# Shaping a nanobody against an SMI1/KNR4 family protein

A lone arginine stands out among the acidic and hydrophobic side chains of a mostly helical patch on the target, an SMI1/KNR4 family protein from Pseudoteredinibacter.

Target sequence: MALNEDFEEVLEALQEIAERVPVPLDLPEHDDLVDIEEAILLPIPPIYRDFLLHASDLIIGSLEPATAADPSSHSYLADMAPEAWQRGLSRELLPICPCPEGYYAVNQDDEIVLWHFDGNTEEAAESIWHWARDIWANS

Starting nanobody (VHH): QVQLQESGGGLVQPGGSLRLSCAASGSLFVLGTVGWYRQAPGKQREPVAISDILYPDEYAEPVKGRFTISRDNAQNKVYLQMNSLKPEDTAVYYCWLENPATGEESWGQGTQVTVSS

The two are predicted to dock like this:
């Protein structure tokens, strides 16, 4: 599935600022995402699937968003989501990235919220791509 | 480091038009908030028009409907089309970028726009 043109431009710019490492991370394939959906018993929203398929190999700043290619990764989405839910994140929210205060997560309207461990939830971004440009790129 | 170079300034009569151009180095242009500021003699530098790929363009009230910002992402350029120019638009116009990774601002050297009969 092709990205929205504006999101493609964001992706290209993220790729230019990403840290270069000797052994790069892998991007997932579609079957990896199916495995994750089966493990967590929830569909991954299409916009988040696009992020995982195209941007989850990037290392940027201090935030480590979910990945989907390597089940042994500390950031693997099928491990991150149950952990976040056990800590109190609503099952209607799918986490995208831990942070010191809690989790960034995607809601049913594809908006990104910041759920705090103290139980508060606040708006963070209009989409995961807005989050990536405005928050992740600056982390 | 992002480097910015303006062009297109000059002398024009009231009611005339000019098109400013700004060339930017590097892909950070796409991630950044880009735009135009201006500074008239004896006044503080003020924003004129701001463009961001994820948000609507913004304009200062005195220029709404007369100025149009646009960008060519493939060439890393931003433009300011200035129509129906007035003497109060006389200023040095600066291209501006905010670096998304650091919040740092980059400025061009400026181009003079003079609107005089």
């Amino acid at each position: 599935m092709a990205l929205n043109e504006d999101f493609e431009e964001v992706l290209e710019a993220l790729q230019e600022i990403a840290e270069r490492v000797p052994v790069p991370l892998d991007l997932p394939e579609h079957d990896d995402l199916v495995d994750i959906e089966e493990a967590i018993l929830l569909p991954i929203p299409p916009i988040y699937r696009d992020f995982l398929l195209h941007a989850s190999d990037l290392i940027i700043g201090s935030l480590e968003p979910a990945t989907a290619a390597d089940p042994s990764s500390h950031s693997y989405l099928a491990d991150m989501a149950p952990e976040a839910w056990q800590r109190g994140l609503s099952r209607e929210l799918l986490p995208i990235c831990p942070c010191p205060e809690g989790y960034y997560a995607v809601n049913q309207d594809d908006e990104i919220v910041l759920w705090h461990f103290d139980g508060n939830t606040e708006e963070a971004a209009e989409s995961i791509w807005h989050w990536a440009r405005d928050i992740w790129a600056n982390s | 480091q992002v480097q910015l170079q303006e062009s297109g300034g000059g002398l024009v009569q009231p009611g005339g038009s000019l098109r400013l151009s700004c060339a930017a180095s590097g892909s950070l242009f796409v991630l950044g908030t880009v735009g135009w500021y201006r500074q008239a003699p004896g006044k503080q530098r003020e924003p004129v028009a701001i463009s961001d790929i994820l948000y609507p363009d913004e304009y200062a009230e005195p220029v709404k409907g007369r100025f149009t910002i646009s960008r060519d992402n493939a060439q890393n350029k931003v433009y300011l089309q200035m129509n129906s120019l007035k003497p109060e638009d006389t200023a040095v116009y600066y291209c501006w970028l905010e670096n998304p990774a650091t919040g740092e601002e980059s400025w061009g050297q400026g181009t003079q726009v003079t609107v005089s009969s």

All structures and effects on binding here are computed, so they are plausible estimates rather than measurements. Numbering is sequential along each chain, not by an antibody scheme. Each candidate is built on the current lead, the best design so far, and compared with it. Substitutions are always in the binder.

## 1. S27L/L54I/Y55R

How does the starting design respond to S27L in CDR1 with L54I/Y55R in CDR2?

Prediction: The candidate comes out behind. It loses a small hydroxyl side chain, rebranches a leucine and trades an aromatic ring for a positive charge. Neither design docks reliably, so contacts cannot explain the difference.

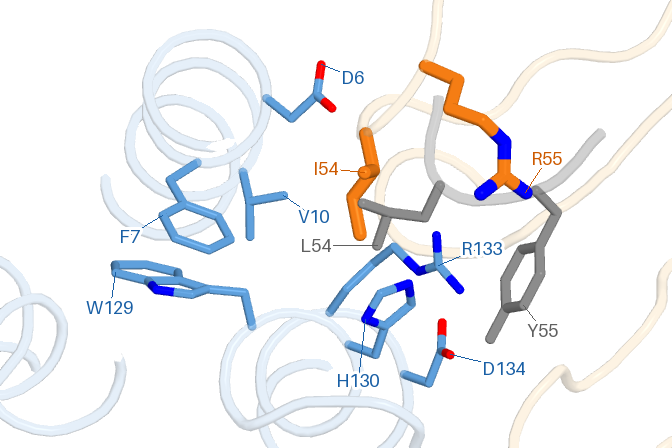
L54I/Y55R with target residues including F7, W129 and R133; old side chains are gray, new ones orange and target residues blue. Only one of the repeated predictions is pictured each time, with dashes for its possible hydrogen bonds; the description keeps to bonds found in a majority of the models.

## 2. D52S/L54R/Y55R

What if D52S/L54R/Y55R makes CDR2 more positive?

Prediction: This scores below the starting design. Removing an acid and adding arginines might seem to suit an acidic target, but the binder still has no dependable placement, and the cause of the drop is unclear.

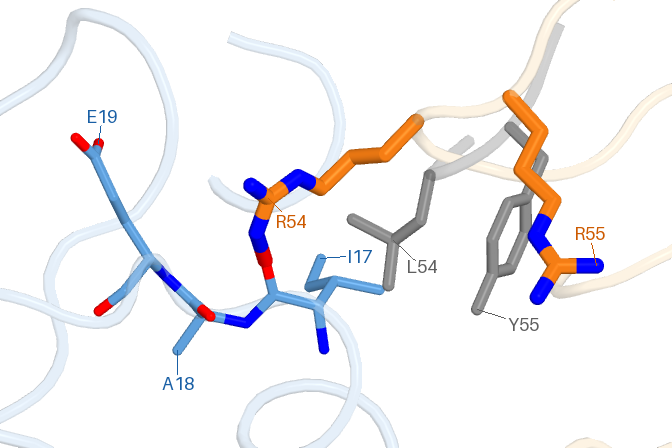
L54R/Y55R with target I17, A18 and E19, the old binder laid onto the new pose.

## 3. L31Y/L54D

What comes of replacing a leucine each in CDR1 and CDR2, as L31Y/L54D?

Prediction: The pair falls behind the starting design. Both positions become more polar, which may cost useful hydrophobic surface, though there is no trustworthy interface to confirm it.

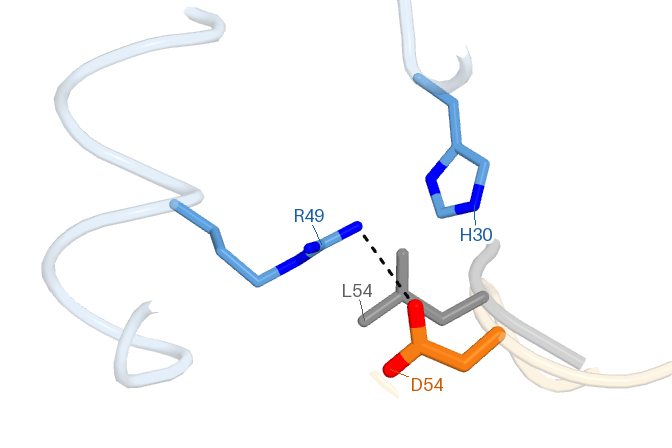
L54D with target H30 and R49, the old binder laid onto the new pose.

## 4. Y55W

How does a larger CDR2 aromatic, Y55W, fare alone?

Prediction: It scores below the starting design, which remains the current lead. Tryptophan adds bulk and lacks tyrosine's hydroxyl. Either could matter, but docking is uncertain both before and after.

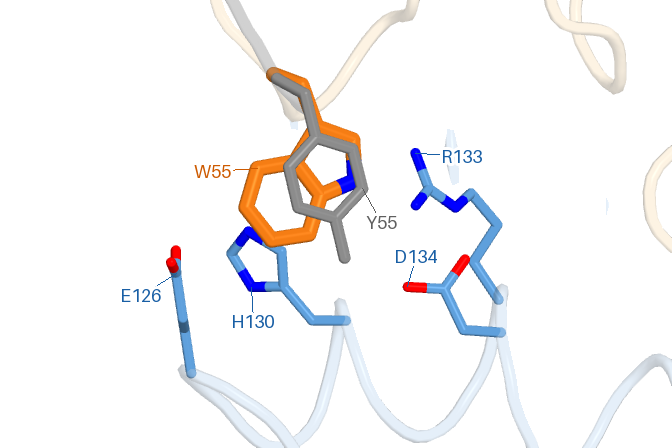
Y55W with target E126, H130, R133 and D134.

## 5. L28P

What does L28P do in CDR1?

Prediction: The candidate comes out ahead and becomes the current lead. The binder now has a credible placement, with P28 brushing target A13 and E16. So light a contact seems insufficient to explain the gain; proline's restricted backbone may instead hold CDR1 in a shape that suits the helix.

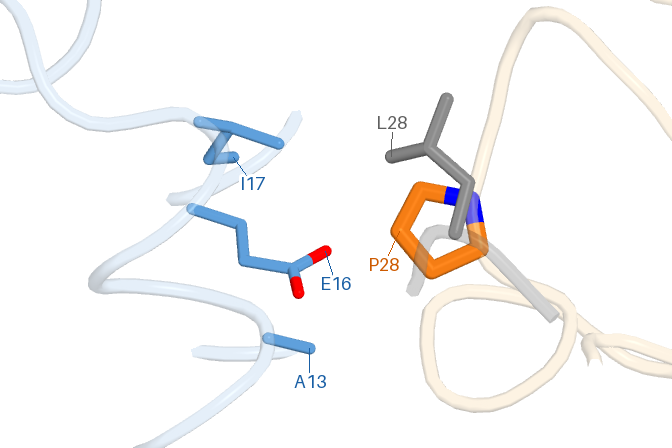
L28P with target A13, E16 and I17.

## 6. G32L/P100E

Where does G32L in CDR1, paired with P100E in CDR3, leave the design?

Prediction: It lands behind the current lead. Binder G32 grazes target R133 in the lead, while P100 rests against target R133 and D134; the candidate has no reliable placement. Leucine may crowd the arginine, or glutamate may repel D134, but the effects cannot be separated.

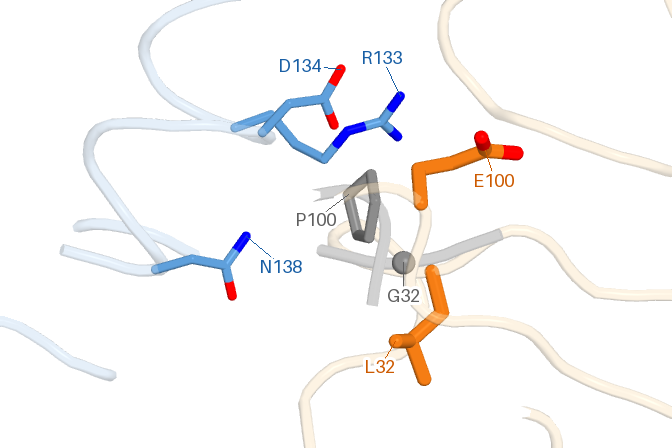
G32L/P100E with target R133, D134 and N138.

## 7. I53N

What follows from a polar substitution in CDR2, I53N?

Prediction: The design scores far below the current lead. Binder I53 lies against target D6 and E9, and with asparagine the docking becomes uncertain. Although those neighbours are acidic, their carbon portions probably favor a nonpolar partner.

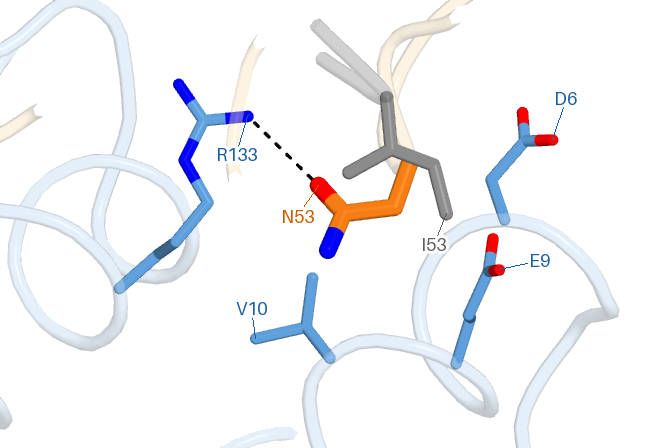
I53N with target D6, E9, V10 and R133.

## 8. V30M

How does lengthening a CDR1 side chain with V30M turn out?

Prediction: This candidate finishes far behind. Binder V30 nestles against target E9, V10 and A13, and its backbone hydrogen-bonds to target R133. With methionine, no convincing complex forms, suggesting too little room for a longer side chain.

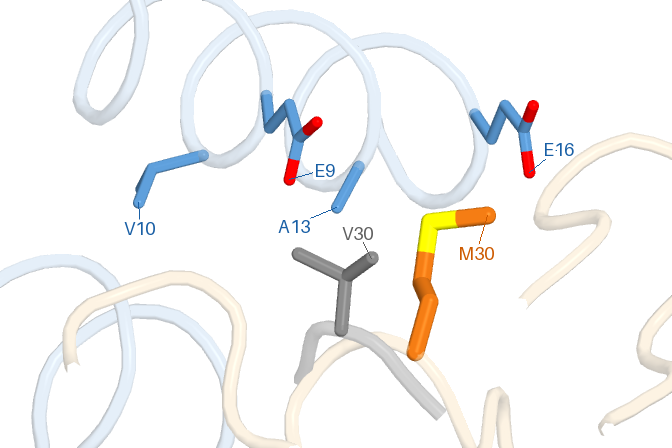
V30M with target E9, V10, A13 and E16.

## 9. V30A/L54F

What happens when V30A in CDR1 joins L54F in CDR2?

Prediction: The pair scores above the current lead, and both substitutions are carried forward. A30 only skims target E9, A13 and R133, without valine's packing or the backbone hydrogen bond. F54 keeps leucine's contacts with target F7, V10, H130 and R133 and adds W129, plausibly because its ring suits this aromatic cluster.

Elsewhere, binder P28 now meets target I17, and binder L31 reaches target A137. Binder Y55 gives up packing against target H130 and gains a hydrogen bond to E126. The loops may have reseated, but neither substitution can be credited alone.

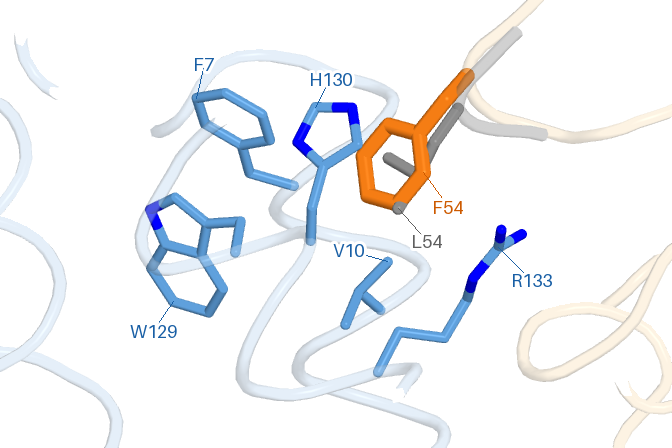
L54F with target F7, V10, W129, H130 and R133.

## 10. A30V/F54M/P100D

What results from A30V/F54M/P100D, one substitution per CDR?

Prediction: The candidate comes out far behind. Its placement is uncertain, whereas the current lead has F54 in the aromatic cluster and light contacts from A30 and P100. Valine at 30 is tolerated in an earlier lead, so likelier causes are the missing ring or a new acid near target D134.

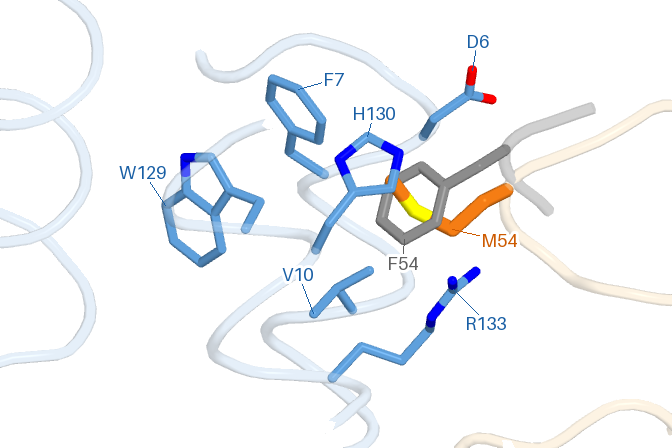
F54M with target residues including F7, V10, W129 and H130.

## 11. L31M/I53M/P100D

How does L31M/I53M/P100D, also spanning the three CDRs, compare?

Prediction: It scores far below the current lead. There, binder L31 sits against target A13, I17, R133 and A137, and binder I53 against target D6, E9 and V10, while P100 grazes target R133 and D134. The candidate loses this defined arrangement. Flexible methionines may fit less snugly than branched side chains, though P100D could also be responsible.

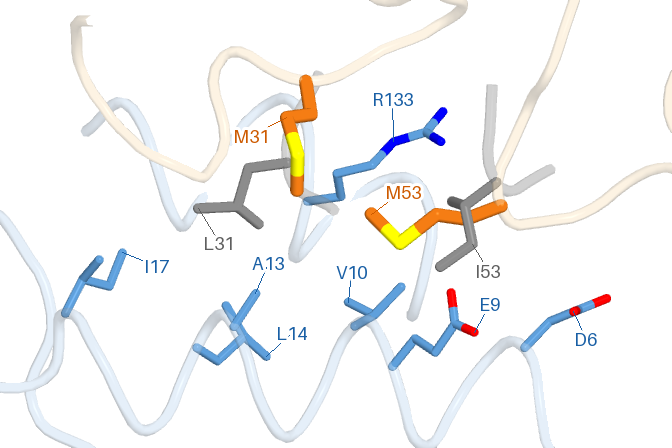
L31M/I53M with target residues including D6, E9, A13, I17 and R133.

## 12. D52Y

What is the effect of D52Y in CDR2?

Prediction: The substitution puts the design far behind. Binder D52 forms a salt bridge with target R133, and the tyrosine variant has no settled position. Losing that charge pairing is the likely cause, perhaps compounded by the ring's bulk.

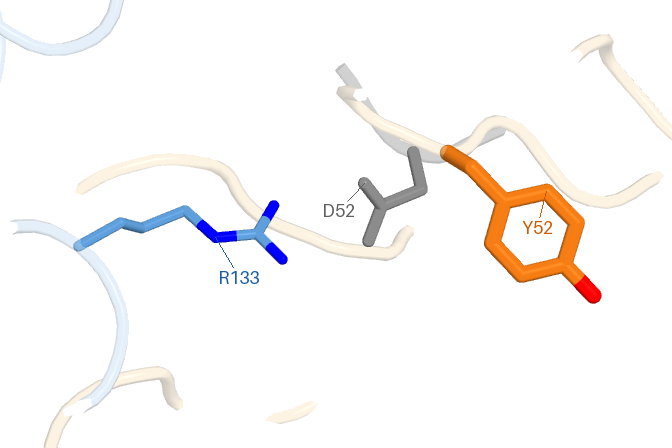
D52Y with target R133, the variant laid onto the earlier design's pose.

## 13. D52N/F54P

What if CDR2 takes D52N/F54P instead?

Prediction: This scores far below the current lead, and docking becomes unreliable. Asparagine keeps aspartate's size but lacks the charge to pair with target R133. Proline removes the aromatic ring lying against target F7 and W129 and constrains the loop. Either change might suffice.

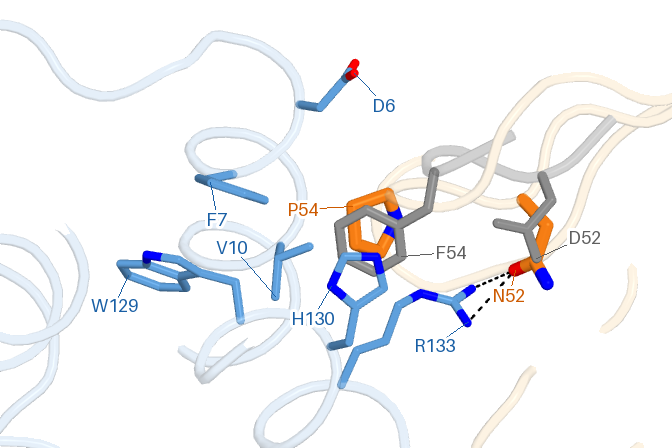
D52N/F54P with target residues including F7, W129, H130 and R133.

## 14. F29I/T33I/A101G

How does the design fare with F29I/T33I in CDR1 and A101G in CDR3?

Prediction: It comes out far ahead and becomes the current lead. Binder positions 29 and 33 make no consistent contact with the target before or after. A101 presses against target D134, whereas G101 only brushes D134 and N138.

The added packing appears at unchanged residues: binder Y55, P100 and T102 settle against target E126, R133 and N138, respectively. This suggests an indirect effect on loop shape, with each substitution's share unknown.

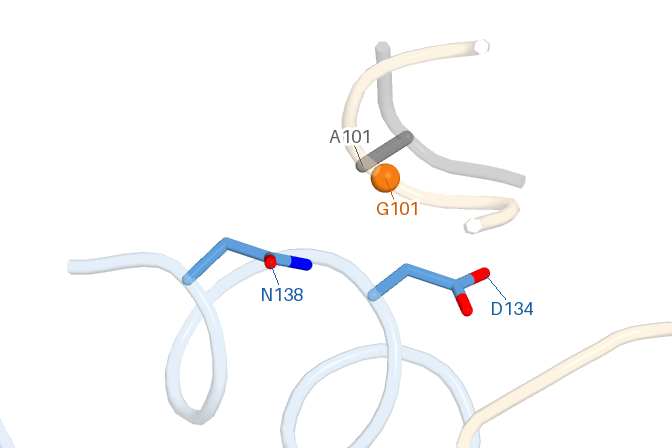
A101G with target D134 and N138.

## 15. Y55L/N99D

What comes of Y55L in CDR2 together with N99D in CDR3?

Prediction: The pair scores below the current lead and is dropped. Binder Y55 leans on target E126 and hydrogen-bonds to it, while leucine finds no steady partner. D99 retains asparagine's hydrogen bond to target N138. The lost tyrosine contacts are the likelier cause, although extra negative charge near an acidic surface may contribute.

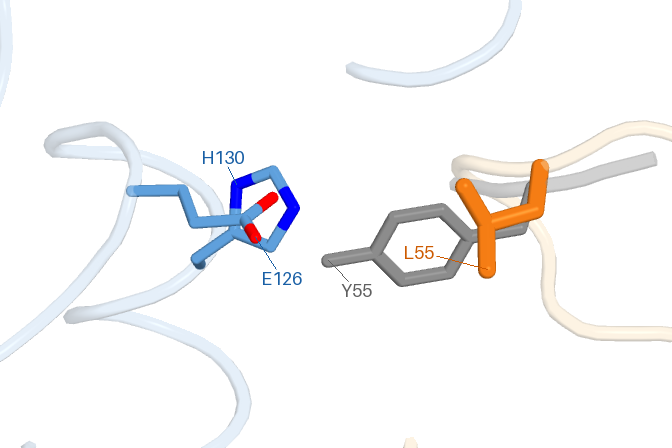
Y55L with target E126 and H130.

## What this target wants from a binder

The best design is candidate 14, which carries L28P/F29I/V30A/T33I/L54F/A101G. It comes out far ahead of the start in the prediction, with a confidently modelled interface.

Final sequence: QVQLQESGGGLVQPGGSLRLSCAASGSPIALGIVGWYRQAPGKQREPVAISDIFYPDEYAEPVKGRFTISRDNAQNKVYLQMNSLKPEDTAVYYCWLENPGTGEESWGQGTQVTVSS

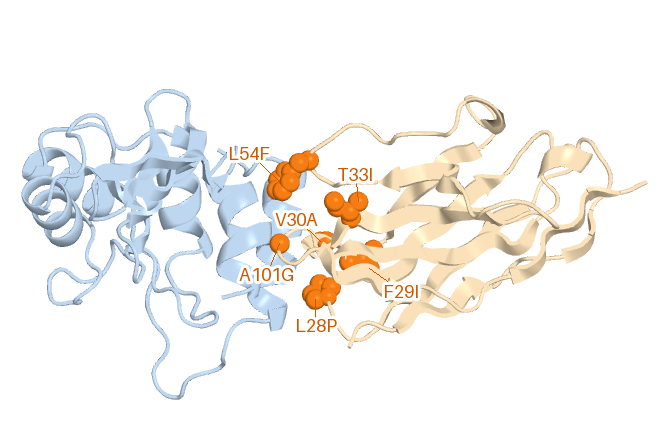
The whole final complex, with the target pale blue, the binder pale orange and side chains that differ from the start as orange spheres.

The predictions favor a binder built around target R133, with aspartate at binder position 52 pairing with its charge and binder L31, F54 and P100 packed around it. An aromatic ring at 54 appears to suit target F7, V10, W129 and H130. Along the target's N-terminal helix, compact nonpolar side chains are favored: binder P28 and L31 against A13 and I17, and binder I53 against D6 and E9.

Polar groups complete the modelled interface. Binder Y55, framework N73 and N99 hydrogen-bond to target E126, E9 and N138, respectively, and binder T102 also rests against N138. Small residues at binder positions 30 and 101 and isoleucines at 29 and 33 belong to favored combinations, possibly by shaping the loops.

The predictions most clearly disfavor methionine at 30, tyrosine at 52, asparagine at 53 and tryptophan at 55, each tried alone. Acids at 100, leucine at 32 and replacements for L31 or F54 also look unfavorable, though that evidence comes only from combined substitutions.